How can a small protein grip a helical surface where oily side chains and exposed glycines lie among charged groups? It has to cover the nonpolar parts without stranding a charge away from water. The target here is a histidine-containing phosphotransfer protein from Anisodus tanguticus, and the binder is a 94-residue minibinder. All structures and binding effects below are computed, and none is measured.

Target sequence: MDKSALKQQQFDRIKSLEDEGLVDCYFRLSYSMKEDHGPSFFLDLVLNFLHDARTVMQHMATALESPVVNFDVLNGHCIKLKGGSSCIGACKIAKECYVFIRAIDNKSKDGCLQALRNIKREYHDLQSKLESVIQLEKEIVTAESSKS

Starting binder: SKNKKEFKKLLKNFRKLLKEIQNGEIDPADYEYEEFEEEDSDDEDDKKLNKLLQELALLLRFLVFASSPEFKKKLRKAIQKTMDDIEDVLDKMN

Each design makes substitutions in the parent, the best binder so far.

## Design 1: across two helices

Binder E55 lies against target M33, near the like charge of D36. Binder F71 covers target D44, L45 and N48, and A78 touches target H37. What does E55N+F71L+A78L do?

The modelled interaction gets weaker. N55 hydrogen-bonds to target D36 and L78 adds target F41, but L71 keeps only N48. Lost packing may outweigh the relief of charge repulsion, though the three effects cannot be separated.

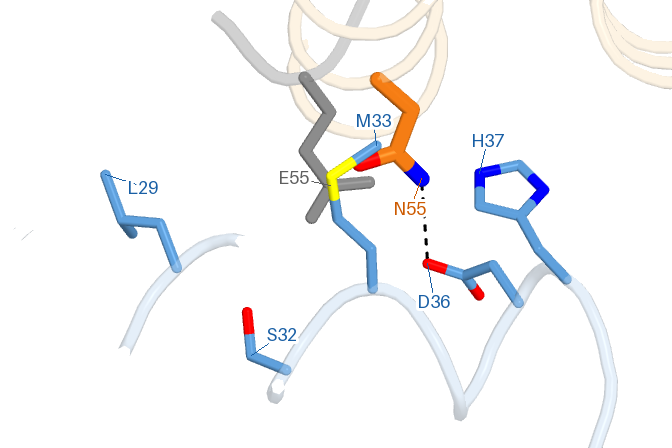
E55N near target M33, D36 and H37, with the old side chain gray, the new one orange and target residues blue. In every panel, a dashed line is a polar contact in that particular model; the description keeps to bonds found in a majority of the models.

## Design 2: moving the rings

Binder Y33 touches target G83 and hydrogen-bonds to S86, Q54 rests on target L29, and L75 grazes target F41. How does Y33N+Q54F+L75F fare?

The modelled interaction hardly changes. N33 hydrogen-bonds to target K82, F54 stays on L29 and F75 meets L45, while binder E35 lets go of target Y26. Gains and losses may cancel.

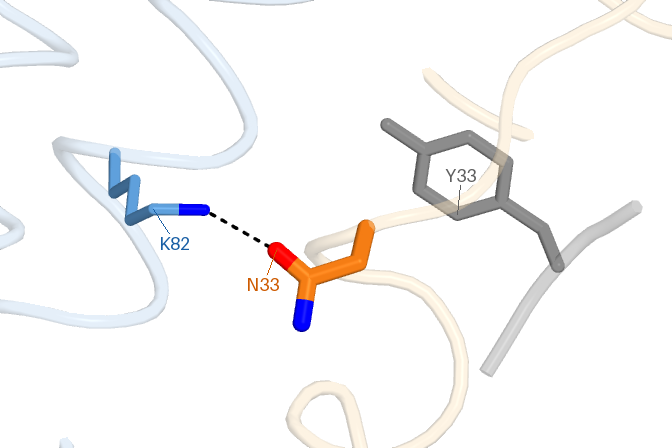
Y33N beside target K82, with the old binder laid onto the new pose.

## Design 3: position 59

Binder L59, in the second helix, sits against target M33 and F41. What happens with L59Y?

This weakens the modelled interaction. The tyrosine keeps both partners and adds a hydrogen bond to target H37, so the contacts alone do not explain it. Perhaps this spot suits leucine's shape better than a large, polar-tipped ring.

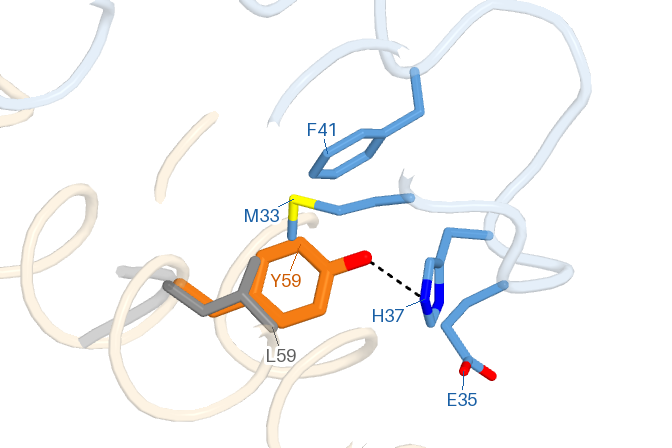
L59Y among target M33, H37 and F41.

## Design 4: loop and third helix

Binder E35 hydrogen-bonds to target Y26, F71 covers target D44, L45 and N48, and L75 skims target F41. What follows from E35K+F71I+L75Y?

Again the modelled interaction is weaker. None of the new side chains makes more than glancing contact, and giving up both the hydrogen bond and the ring's packing probably contributes.

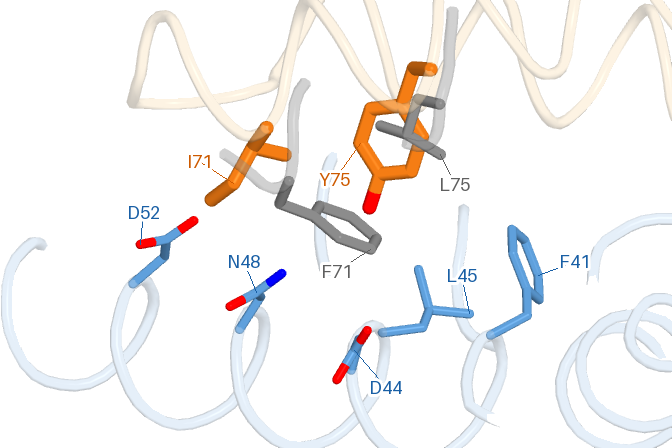
F71I+L75Y near target F41, D44, L45, N48 and D52.

## Design 5: around the cysteine

Binder Y33 meets target G83 and S86, R61 leans on target C87, and F62 nestles against target L45, C87 and I88. Where does Y33H+R61L+F62D lead?

The modelled interaction stays about level. L61 and D62 only brush the target, while H33 lies on target Y26 and hydrogen-bonds to the S86 backbone. New hydrogen bonds to target K80 may help offset the lost phenylalanine.

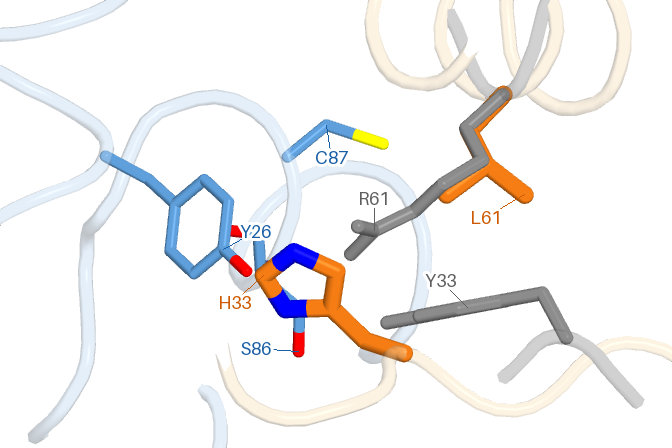
Y33H+R61L near target Y26, S86 and C87, with the old binder laid onto the new pose.

## Design 6: three separate patches

Binder L59 contacts target M33 and F41, F65 lies across target K80, G83, G84 and C87, and K74 forms a salt bridge with target D44. What comes of L59N+F65L+K74H?

The modelled interaction becomes far weaker, and no reliable bound arrangement emerges. Disturbing two nonpolar patches and a charge pair together may be too much, but no single cause can be identified.

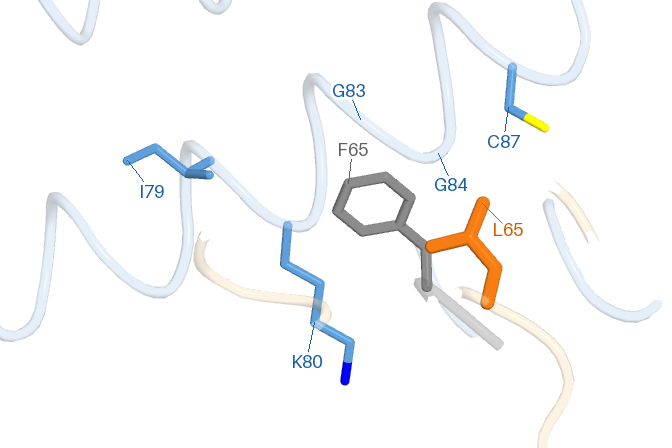
F65L at the site formed by target I79, K80, G83, G84 and C87.

## Design 7: proline in a helix

Binder L58 touches target Y26, L29 and C87. What is the effect of L58P?

There is little change in the modelled interaction, although proline usually strains a helix. P58 touches target M33 instead, and binder Y33 picks up target C87, so neighbors may compensate.

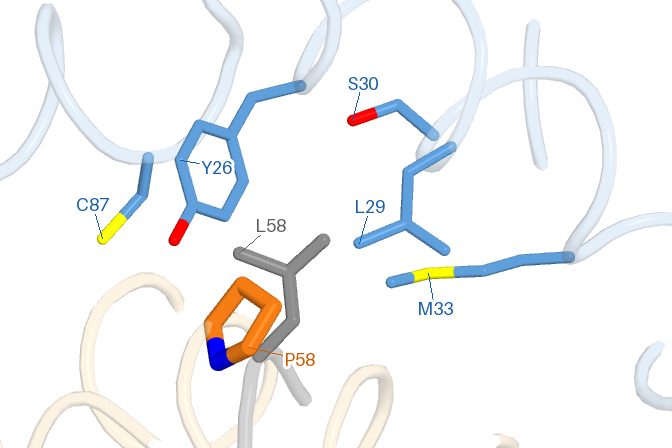
L58P among target Y26, L29, M33 and C87.

## Design 8: position 61

Binder R61 rests its long, charged side chain on target C87. How does R61M compare?

The modelled interaction gets stronger, and this design becomes the parent. M61 still touches C87. Elsewhere, binder Y33 gains target Y26 and A78 gains target F41, while F65 loses some contact. A flexible, uncharged chain plausibly suits the cysteine's surroundings; the shorter leucine in design 5 hardly reached it.

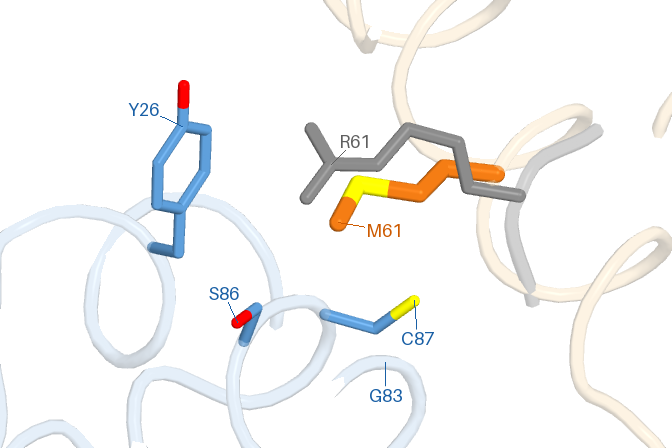
R61M near target Y26, G83, S86 and C87.

## Design 9: a ring and two charges

In the new parent, binder L58 touches target Y26, L29, M33 and C87, F62 contacts target L45, C87 and I88, and K81 meets target D36 and H37. What does L58F+F62K+K81E bring?

A much weaker modelled interaction results. K62 hydrogen-bonds to target S30 and the C87 backbone but loses I88, F58 loses C87, and E81 gives up the hydrogen bond to D36. Burying lysine could be costly, yet aspartate at 62 was tolerated in design 5, so charge there is an incomplete explanation.

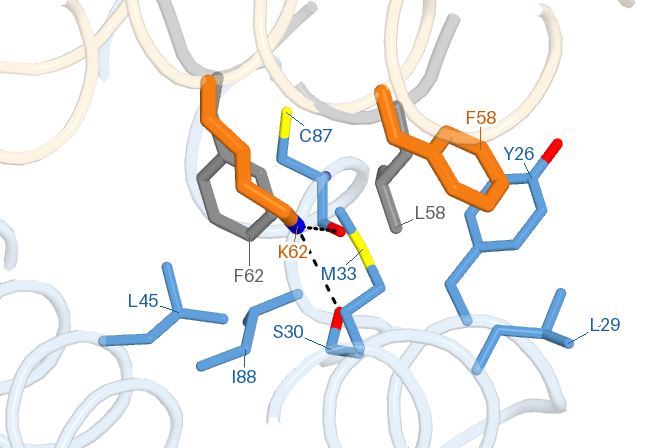
L58F+F62K among target Y26, L29, S30, M33, L45, C87 and I88.

## Design 10: position 71

Binder F71 now rests on target L45 and N48. What about F71M alone?

The modelled interaction is essentially unchanged. Methionine keeps both partners and reaches target D44, suggesting that a long nonpolar chain can stand in for the ring.

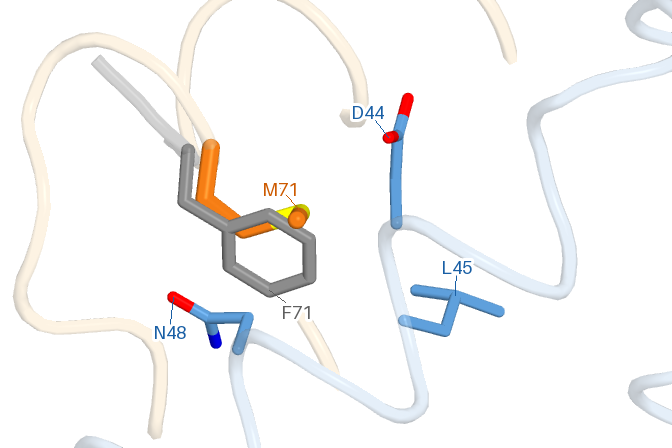
F71M against target D44, L45 and N48.

## Design 11: reshaping nonpolar side chains

Binder L58 spans target Y26, L29, M33 and C87, L59 meets target M33 and F41, and F65 covers target G83. How does L58F+L59I+F65L behave?

Although all three remain nonpolar, the modelled interaction weakens. F58 keeps its partners, but I59 trades both of its own for target H37, and L65 shifts to target F49, D52 and K80. Shape seems to matter as well as oiliness.

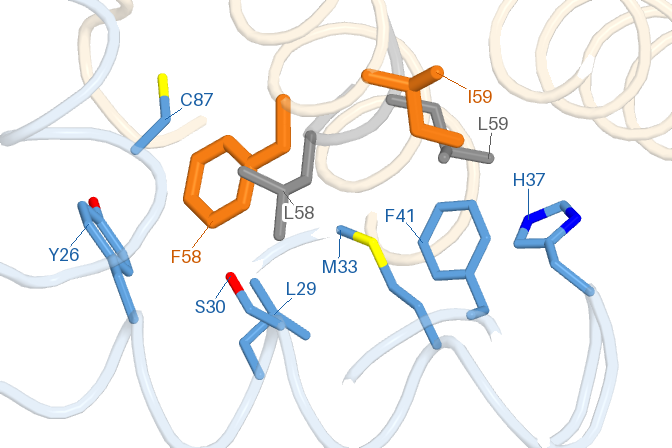
L58F+L59I near target Y26, L29, M33, H37, F41 and C87.

## Design 12: a hydroxyl, an amide and a branch

With binder L58 on target Y26, L29, M33 and C87, F65 on target G83, and F71 on target L45 and N48, what does L58Y+F65Q+F71I do?

The modelled interaction weakens sharply. Y58 hydrogen-bonds to the target backbone at Y26 and C87, and Q65 and I71 both keep their footing, but binder L59 loses target F41. The contacts poorly explain so large a drop; tyrosine's bulk may disturb its neighbors.

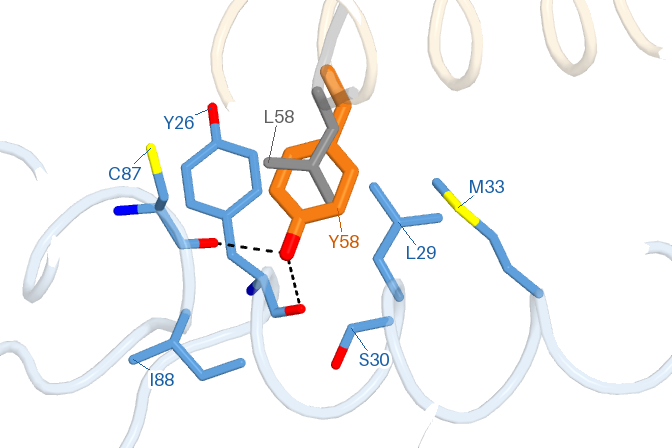
L58Y among target Y26, L29, S30, M33, C87 and I88.

## Design 13: position 57

Binder A57 has no steady partner on the target. What does A57L change?

The modelled interaction holds roughly steady. Some loop contacts shift, but leucine also stays clear of the target, which probably explains its small effect.

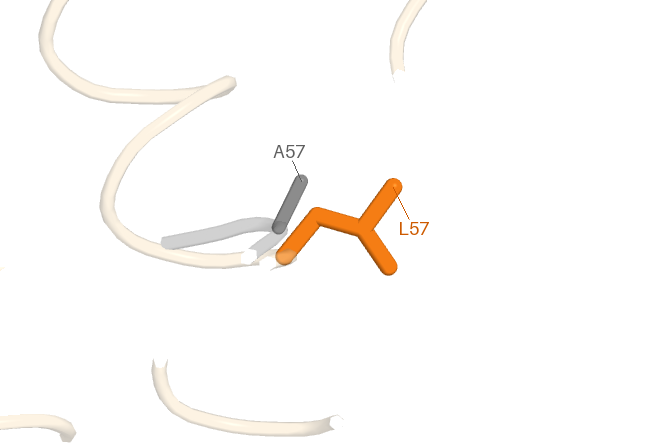
A57L, with no target residue close enough to draw.

## Design 14: position 60

Binder L60 likewise makes no lasting target contact. What happens with the polar substitution L60N?

No clear difference appears in the modelled interaction. Asparagine finds no partner either, so this position seems to contribute little directly.

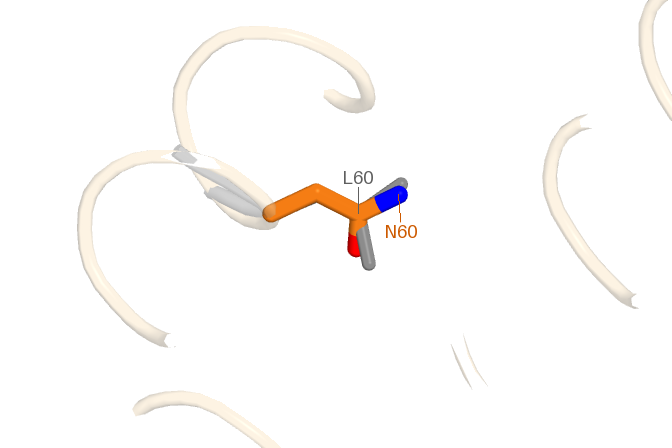
L60N, with no target residue near enough to show.

## Design 15: along the second helix

Binder Q54 touches target L29, L58 spans target Y26, L29, M33 and C87, and L59 meets target M33 and F41. How does Q54L+L58I+L59D turn out?

The modelled interaction comes out weaker. L54 stays on L29, I58 loses Y26 and C87, and D59 leaves its nonpolar partners to hydrogen-bond with target H37. As with tyrosine, that bond apparently cannot make up for losing leucine's fit, though the other substitutions may contribute.

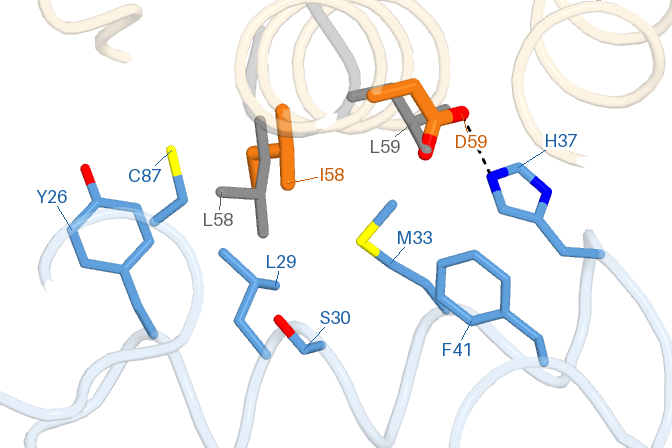
L58I+L59D near target Y26, L29, M33, H37, F41 and C87.

## Design 16: the loop and two outlying positions

Binder Y33 lies against target Y26, while A57 and M83 have no steady target contact. What does Y33F+A57L+M83I give?

The modelled interaction strengthens, and these substitutions are kept. F33 touches target Y26, S86 and C87, binder P28 and A29 settle against target K80, and M61 leaves C87. Dropping the hydroxyl may let the ring sit more snugly. However, L57 and I83, though clear of the target, could act indirectly, and A57L alone produced some of the same shifts.

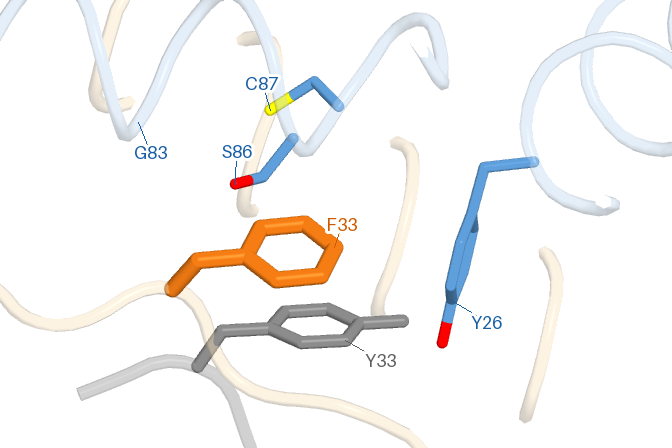
Y33F near target Y26, G83, S86 and C87, with the old binder laid onto the new pose.

## What this target wants

The best design carries Y33F+A57L+R61M+M83I, and its modelled interaction is far stronger than that of the starting binder.

Final binder: SKNKKEFKKLLKNFRKLLKEIQNGEIDPADYEFEEFEEEDSDDEDDKKLNKLLQELLLLLMFLVFASSPEFKKKLRKAIQKTIDDIEDVLDKMN

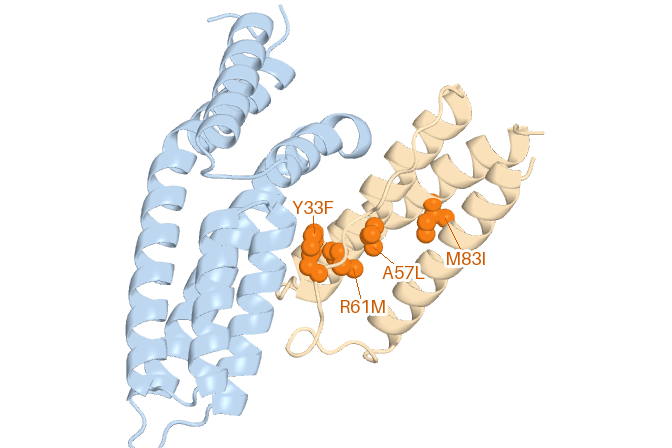
The final complex, with the target pale blue, the binder pale orange and the side chains that differ from the start as orange spheres.

The predictions favor a nonpolar center: binder L58 on target Y26, L29, M33 and C87, L59 on target M33 and F41, F62 on target L45, C87 and I88, and F65 over target G83 and G84, where glycines leave room for a flat ring. Leucine at 59 and phenylalanine at 65 look worth keeping, since every design replacing either has a weaker modelled interaction, although only L59Y is tested alone. Positions 58 and 62 each tolerate a drastic change in one design.

Around that center, the predictions favor methionine over arginine at binder 61, phenylalanine or methionine at 71, and, less certainly, phenylalanine at 33. Polar contacts line the rim, with binder E32 pairing with target K82, K74 with target D44, and T82 with target H37.

The predictions discourage trading nonpolar fit for extra hydrogen bonds. They also caution against aromatic rings at binder 58 and branched aliphatic chains at 71, though these appear only alongside other substitutions.